Point mutations in a minibinder against lipoprotein LppP

The surface of lipoprotein LppP covered by the binder consisted of several strands and neighboring loops, with a mix of nonpolar side chains, charged side chains and exposed backbone. The 87-residue minibinder met it with an N-terminal loop and its first and third helices. All structures and mutational effects were computed, and none was measured experimentally.

Target sequence: MSTPSEPPTPADVQAAIDGLPRLRDDLAWSQYAEGASEAGNLVWVHAIIAEGSASTPEHLLLFKGRTYLGTATQEPRPYTRVLGTEGDTITVEYCWIVGDEPSAAPAGVGTVRYQLTDEGTVTALDKAPWPTTAPVSY

Starting binder sequence: SNNGVKVTSEGLARIAKGLYEYLEWLYEKYRETLGDEIEYYMDKVREMLKNGVDQDDLLALVREIASALDLPEEEKKFFYHVIDILN

Here is the predicted structure of the unmutated complex.
Amino acid sequence: MSTPSEPPTPADVQAAIDGLPRLRDDLAWSQYAEGASEAGNLVWVHAIIAEGSASTPEHLLLFKGRTYLGTATQEPRPYTRVLGTEGDTITVEYCWIVGDEPSAAPAGVGTVRYQLTDEGTVTALDKAPWPTTAPVSY
Amino acid sequence: SNNGVKVTSEGLARIAKGLYEYLEWLYEKYRETLGDEIEYYMDKVREMLKNGVDQDDLLALVREIASALDLPEEEKKFFYHVIDILN
Repeated sequence: MSTPSEPPTPADVQAAIDGLPRLRDDLAWSQYAEGASEAGNLVWVHAIIAEGSASTPEHLLLFKGRTYLGTATQEPRPYTRVLGTEGDTITVEYCWIVGDEPSAAPAGVGTVRYQLTDEGTVTALDKAPWPTTAPVSY
Repeated sequence: SNNGVKVTSEGLARIAKGLYEYLEWLYEKYRETLGDEIEYYMDKVREMLKNGVDQDDLLALVREIASALDLPEEEKKFFYHVIDILN
């Protein structure tokens, strides 16, 4: 397999974050965390609304080297968390509210694996686990 | 996890805010049995939010909360998630 690509620069990351559609004109995306796949070729940047709550939608921005590949999901999702990596696959946990539990501890849980292909694209290996009508708030 | 994950200062503040909100929910539910203990930890988290959130201090606090509060295992899962994020 190829050697790990050079990671995106801070400027590359900021440009990608600045390109995200805003939830509201007055709410800027901020970087919450970042990491790379075990093999190092898939880099992820987790963006949040700093003013948001536990249930505020979030984005996961993906890169191969300095090339921005887009977000893991077309629409931002609440309760996004990178659980781990293997090779150039990352496992992302998503949660959702099911009943009357607190918004900080949603009862619905599922995962999607995202894999960097040999062609340099990212593919989801699992279907979106959340219900289509799951509540989203911010 | 510590497998290359790097949390920003904004991220730490967001985690601490979530912890405070969860403790508020627990306070309402367990006021009669654990109210004083929960309020003590809510105060400690509030001080962190005021003074700036340090990752090692937050991790230590969440571990202390998970150990000290006599909660059903179901409600401790939130603390285990936070520990996993910060560890």

Each variant carried one mutation and was compared with the template, the best design up to that point. Mutations were carried forward only where stated.

Binder aspartate 84 in helix 3, which formed a salt bridge with target Arg81, was mutated to glutamine. The prediction was that this probably made no difference to binding. Gln84 hydrogen-bonded to the same arginine, suggesting that a neutral polar partner sufficed.

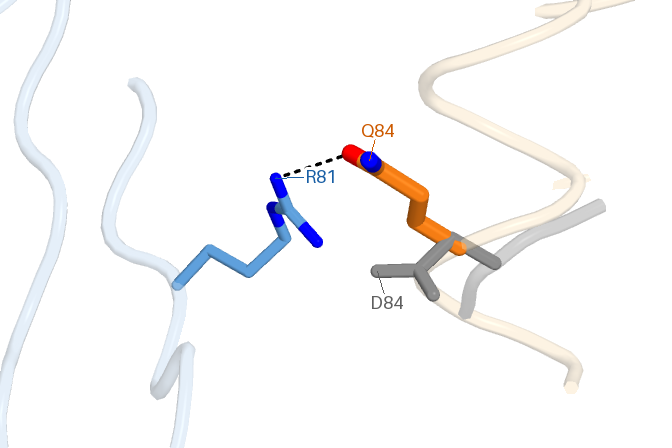
Aspartate 84 to glutamine beside target Arg81, with the old side chain gray, the new one orange and the target residue blue. These views use one predicted model apiece and draw its polar contacts as dashes; the text follows the consensus of the predictions, so the two can differ.

Lysine 6 to asparagine altered a binder loop residue whose backbone hydrogen-bonded to that of target Glu34. On balance, predicted binding was unaffected. Asn6 kept the bond, which did not involve the side chain.

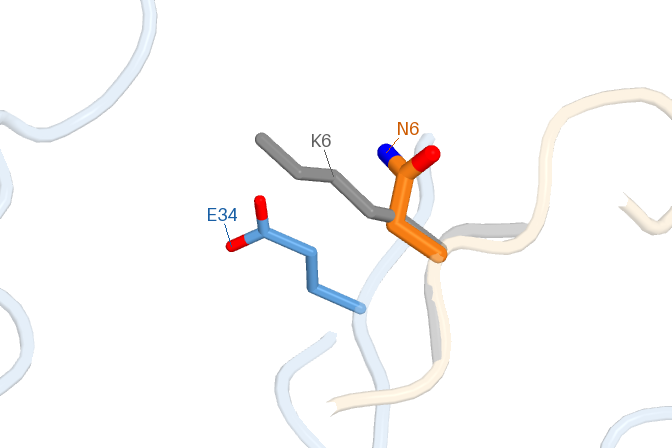
Lysine 6 to asparagine, with target Glu34.

Valine 7 to alanine changed a loop residue that only grazed target Tyr32 and Ala33. Relative to the template, it seemed to disfavor complex formation in the model. The variant could not be placed reliably on the target, so its contacts offered no explanation, although the branched valine may have helped keep the loop extended.

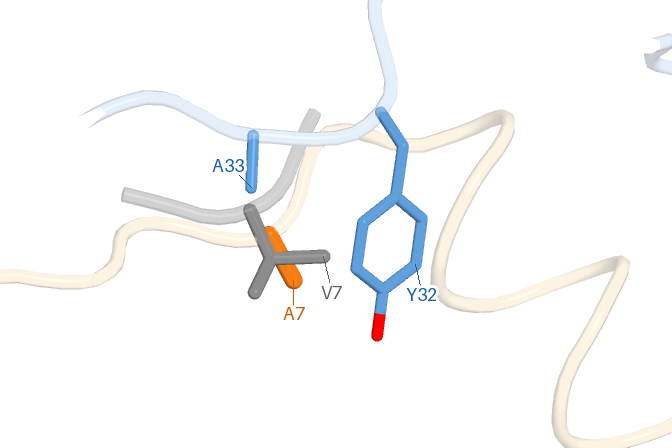
Valine 7 to alanine, with target Tyr32 and Ala33.

Binder Arg14 in helix 1 lay against target Ile48, hydrogen-bonded to the backbone of Ile49 and Ser53, and formed a salt bridge with Glu58. Arginine 14 to aspartate was predicted to render the binder less potent. No dependable bound arrangement emerged. A short, negative side chain would plausibly fail to reach Ile48 and be repelled by Glu58.

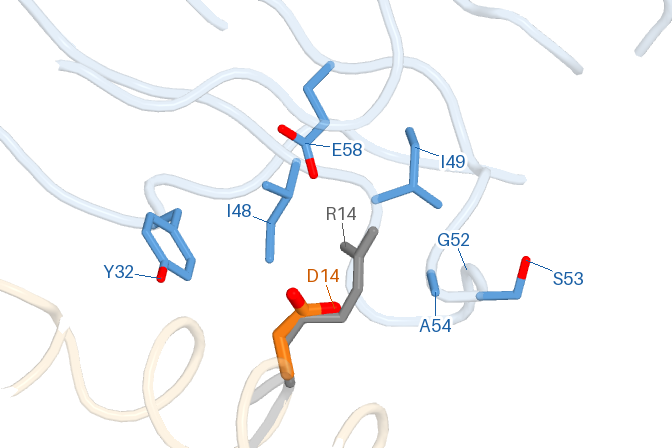
Arginine 14 to aspartate, with target residues including Ile48, Ile49, Ser53 and Glu58.

Aspartate 84 to glutamate lengthened the binder's acidic partner for target Arg81. Checked in silico, it looked like an even trade. The salt bridge persisted, apparently accommodating the extra methylene group.

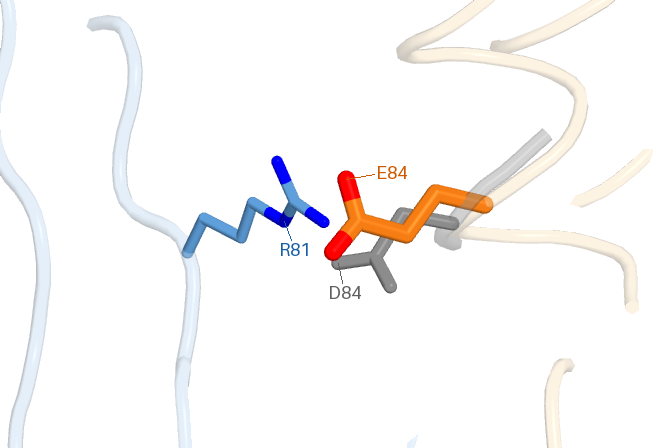
Aspartate 84 to glutamate, with target Arg81.

Tryptophan 25 to tyrosine replaced the helix 1 ring resting on target Pro102. As modelled, this probably left binding unchanged. Tyr25 rested on the same proline, so the smaller ring appeared adequate, although binder Ile85 lost contact with target Arg81.

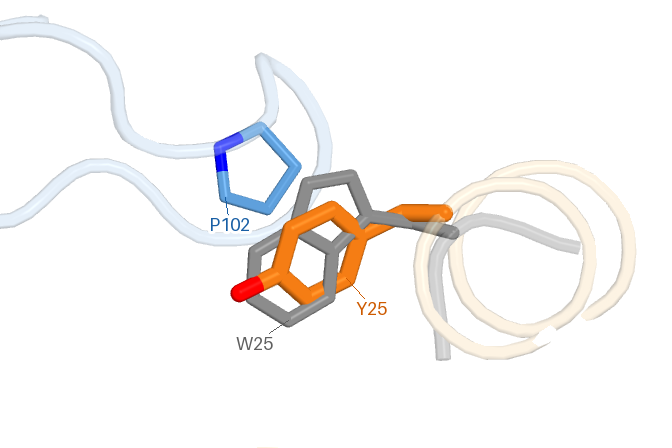
Tryptophan 25 to tyrosine, with target Pro102.

Isoleucine 83 to leucine involved a helix 3 residue with no consistent target contact. The net result was unchanged predicted binding. Leu83 also stayed out of the interface, and a new contact between binder Arg14 and target Gly52 brought no evident benefit.

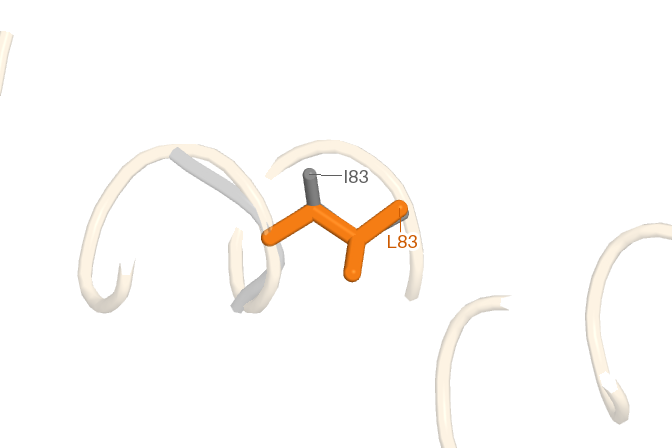
Isoleucine 83 to leucine, with no target residue close enough to draw.

Lysine 17 to glycine removed a helix 1 side chain that hydrogen-bonded to the backbone of target Gly52. Computed complex formation seemed unaffected relative to the template. Gly17 made no lasting contact, while binder Glu10 came to lie against target Ala50. The lost bond may have been worth little, or been offset by that contact.

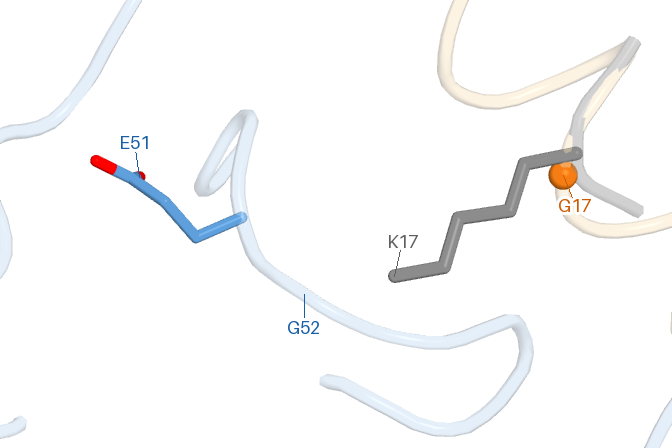
Lysine 17 to glycine, with target Glu51 and Gly52.

Asparagine 3 to histidine changed a loop residue that did not steadily engage the target. The resulting binder was expected to be about as potent as the template. His3 found no partner either, consistent with a position outside the interface.

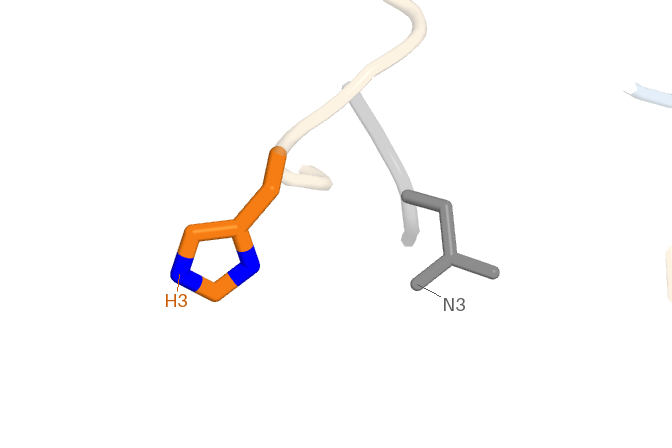
Asparagine 3 to histidine, with the old binder laid onto the new pose and no target residue close enough to draw.

Arginine 14 to histidine replaced the binder residue spanning target Ile48, Glu58 and the nearby loop backbone. In silico, the exchange looked neutral. His14 gave up the backbone bonds and salt bridge, but packed against target Tyr32 and Ile48 and hydrogen-bonded to Glu58, which presumably compensated.

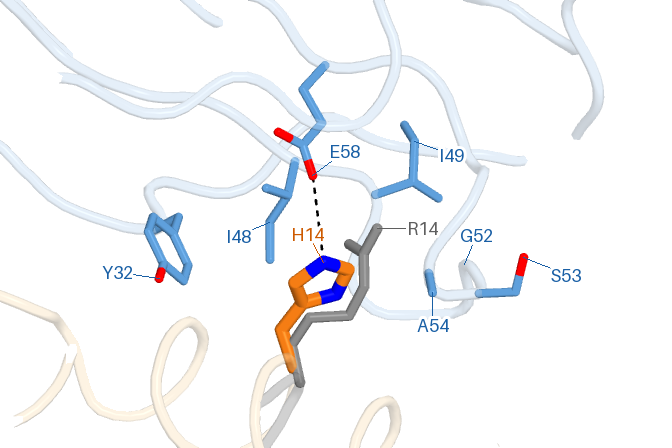
Arginine 14 to histidine, with target residues including Tyr32, Ile48 and Glu58.

Binder histidine 81 in helix 3, which hydrogen-bonded to the target's Arg81, was mutated to lysine. This was predicted to improve binding greatly, and the variant became the template. Lys81 formed a salt bridge with target Glu93, which likely outweighed its proximity to the positive Arg81. Elsewhere, binder Glu10 gained contact with target Ser30, and binder Lys6 lost its backbone bond to target Glu34.

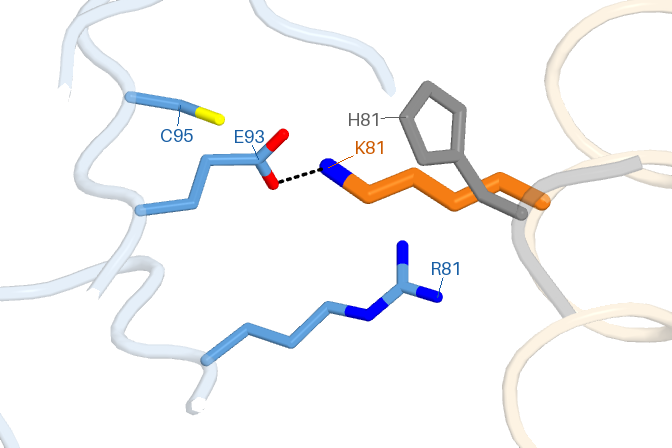
Histidine 81 to lysine, with target Arg81, Glu93 and Cys95.

In this template, binder Arg14 touched target Ile48, Ala50, Gly52 and Ser53 while keeping its backbone bonds and salt bridge. Arginine 14 to tyrosine left predicted binding unaffected overall. Tyr14 packed against target Tyr32, Ile48 and Glu58 and hydrogen-bonded to the glutamate, again suggesting that a polar ring could stand in for arginine. In the binder loop, Lys6 regained its backbone bond and Val7 lost contact with target Tyr32.

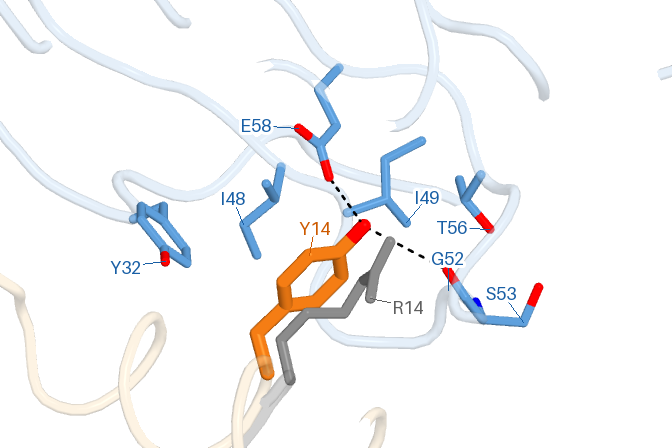
Arginine 14 to tyrosine, with target residues including Tyr32, Ile48 and Glu58.

Tyrosine 22 to tryptophan enlarged a helix 1 ring seated on target Pro102, Ala104 and Ala105. Relative to the template, it seemed to strongly disfavor the modelled complex. Trp22 kept the alanine contacts but lost the proline, perhaps because the larger ring fitted this loop poorly. The shifts at binder Lys6 and Val7 matched those in the preceding neutral variant and were an unlikely cause.

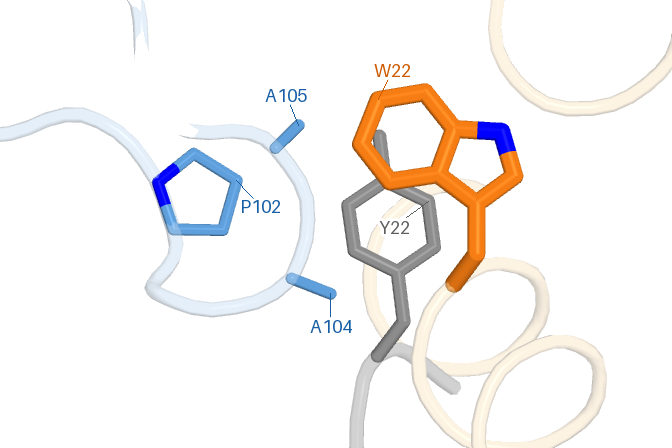
Tyrosine 22 to tryptophan, with target Pro102, Ala104 and Ala105.

Glutamate 21 to threonine shortened a helix 1 residue that lay against target Ser53 and hydrogen-bonded to the backbone of Ala54. The binder was predicted to become far less potent. Thr21 had no stable target contact, and the same shifts at binder Lys6 and Val7 recurred. Threonine was probably too short to reach the target loop, and its branching may also have suited the helix less well.

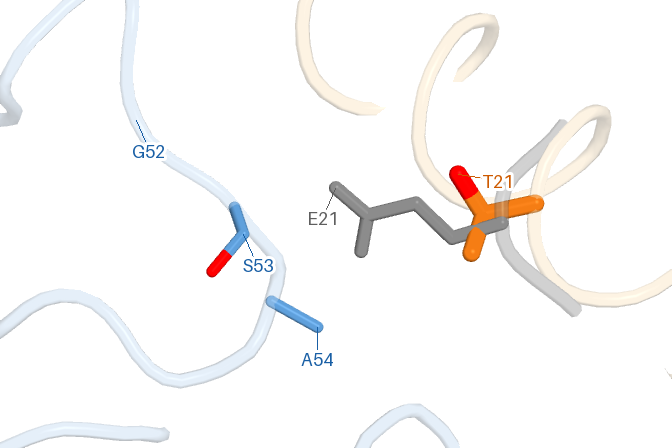
Glutamate 21 to threonine, with target Gly52, Ser53 and Ala54.

Glutamate 10 to valine changed a helix 1 residue touching target Ser30 and Ala50. Checked computationally, it looked like an upgrade, and it joined Lys81 in the template. Val10 packed against target Ile48 and Ala50, a nonpolar patch that likely suited it better than a carboxylate. Here too, binder Lys6 recovered its backbone bond and Val7 left target Tyr32.

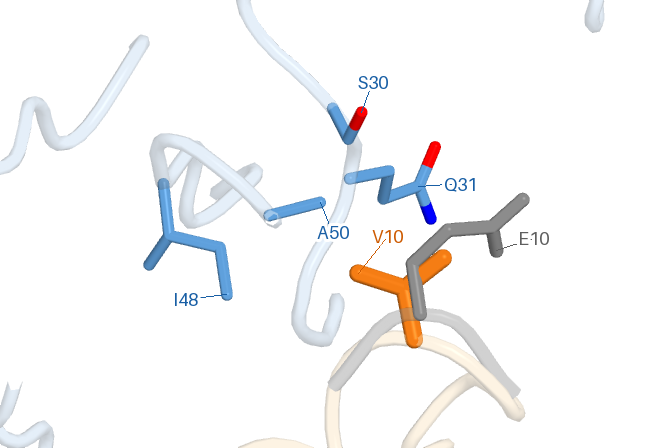
Glutamate 10 to valine, with target Ser30, Gln31, Ile48 and Ala50.

Valine 10 to asparagine placed an amide at the binder position covering target Ile48 and Ala50. By prediction, this probably impaired binding. Asn10 hydrogen-bonded to target Ser30 and still touched Ala50 but lost Ile48, suggesting that the polar bond did not repay the lost nonpolar packing.

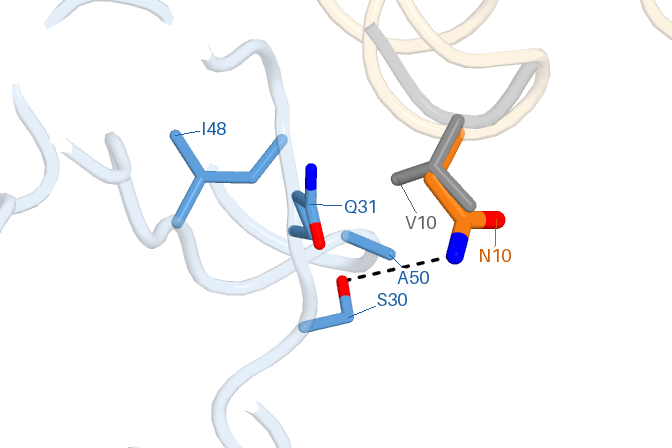
Valine 10 to asparagine, with target Ser30, Gln31, Ile48 and Ala50.

Glycine 18 to valine added a side chain where helix 1 only brushed target Ala104. The result was improved predicted binding, and the mutation entered the template. Val18 packed against target Ala54 and Ala104, apparently filling a gap between the loops, and replacing glycine may also have steadied the helix. Nearby, binder Arg14 gained contact with target Gly52, while binder Lys17 and Glu21 gained hydrogen bonds to the backbone of target Glu51 and Ala54, respectively.

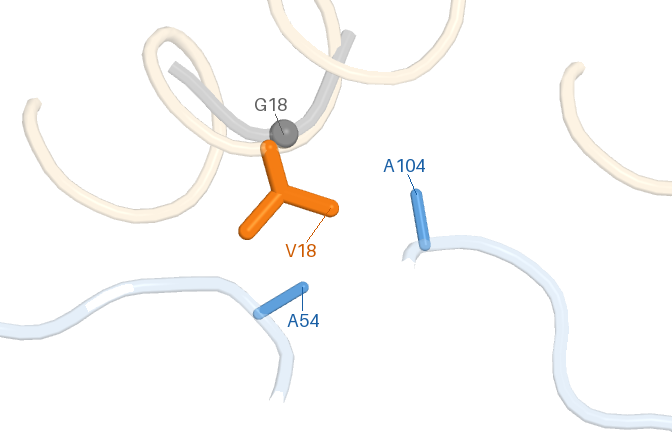
Glycine 18 to valine, with target Ala54 and Ala104.

Lysine 6 to glutamate reversed the charge of the binder residue paired through its backbone with target Glu34. Relative to the template, it seemed to leave computed complex formation unaffected. Glu6 kept the pairing, as asparagine had, so the side chain appeared to matter little.

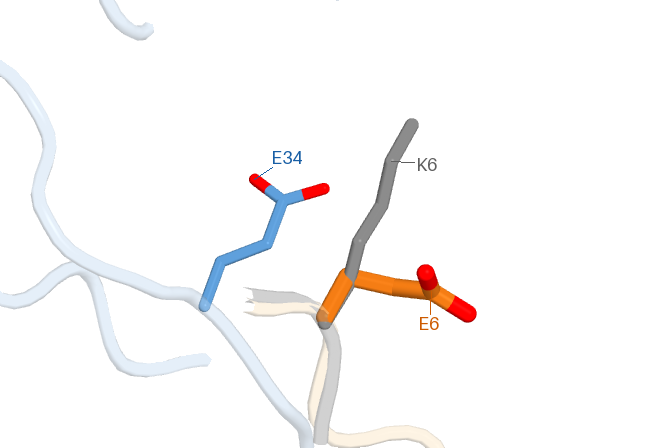
Lysine 6 to glutamate, with target Glu34.

The best design combined glutamate 10 to valine, glycine 18 to valine and histidine 81 to lysine. It was predicted to bind far better than the starting design, and its interface was modelled with confidence.

Final binder sequence: SNNGVKVTSVGLARIAKVLYEYLEWLYEKYRETLGDEIEYYMDKVREMLKNGVDQDDLLALVREIASALDLPEEEKKFFYKVIDILN

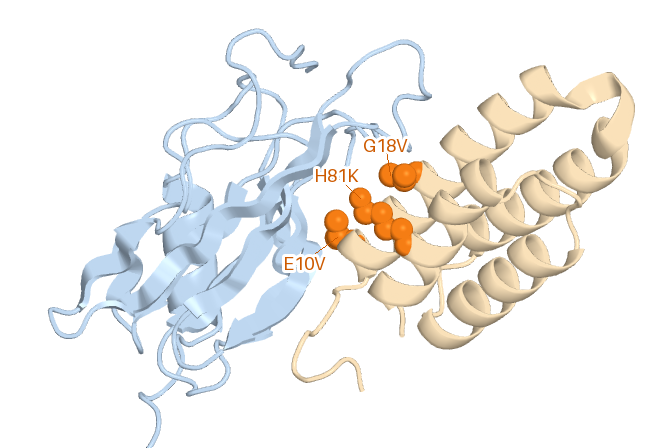
The final complex, with the target pale blue, the binder pale orange and side chains that differ from the start as orange spheres.

Taken together, the predictions favored compact nonpolar side chains at binder position 10, against target Ile48 and Ala50, and at position 18, between target Ala54 and Ala104. They also favored lysine at 81 to pair with target Glu93, glutamate at 21 to reach target Ser53 and Ala54, and tyrosine at 22 to cover target Pro102 and the nearby alanines. Position 14 accepted arginine, histidine or tyrosine, each combining packing against target Ile48 with a polar link to Glu58. Binder Val5 on target Trp44, Thr8 and Ile15 on target Tyr32, and Phe78 on target Ala104 also formed part of the interface but were not varied. Binder positions 3, 6, 17, 25, 83 and 84 tolerated the mutations tried. The predictions argued against alanine at 7, polar or acidic side chains at 10, aspartate at 14, glycine at 18 and, most strongly, threonine at 21, tryptophan at 22 and histidine at 81.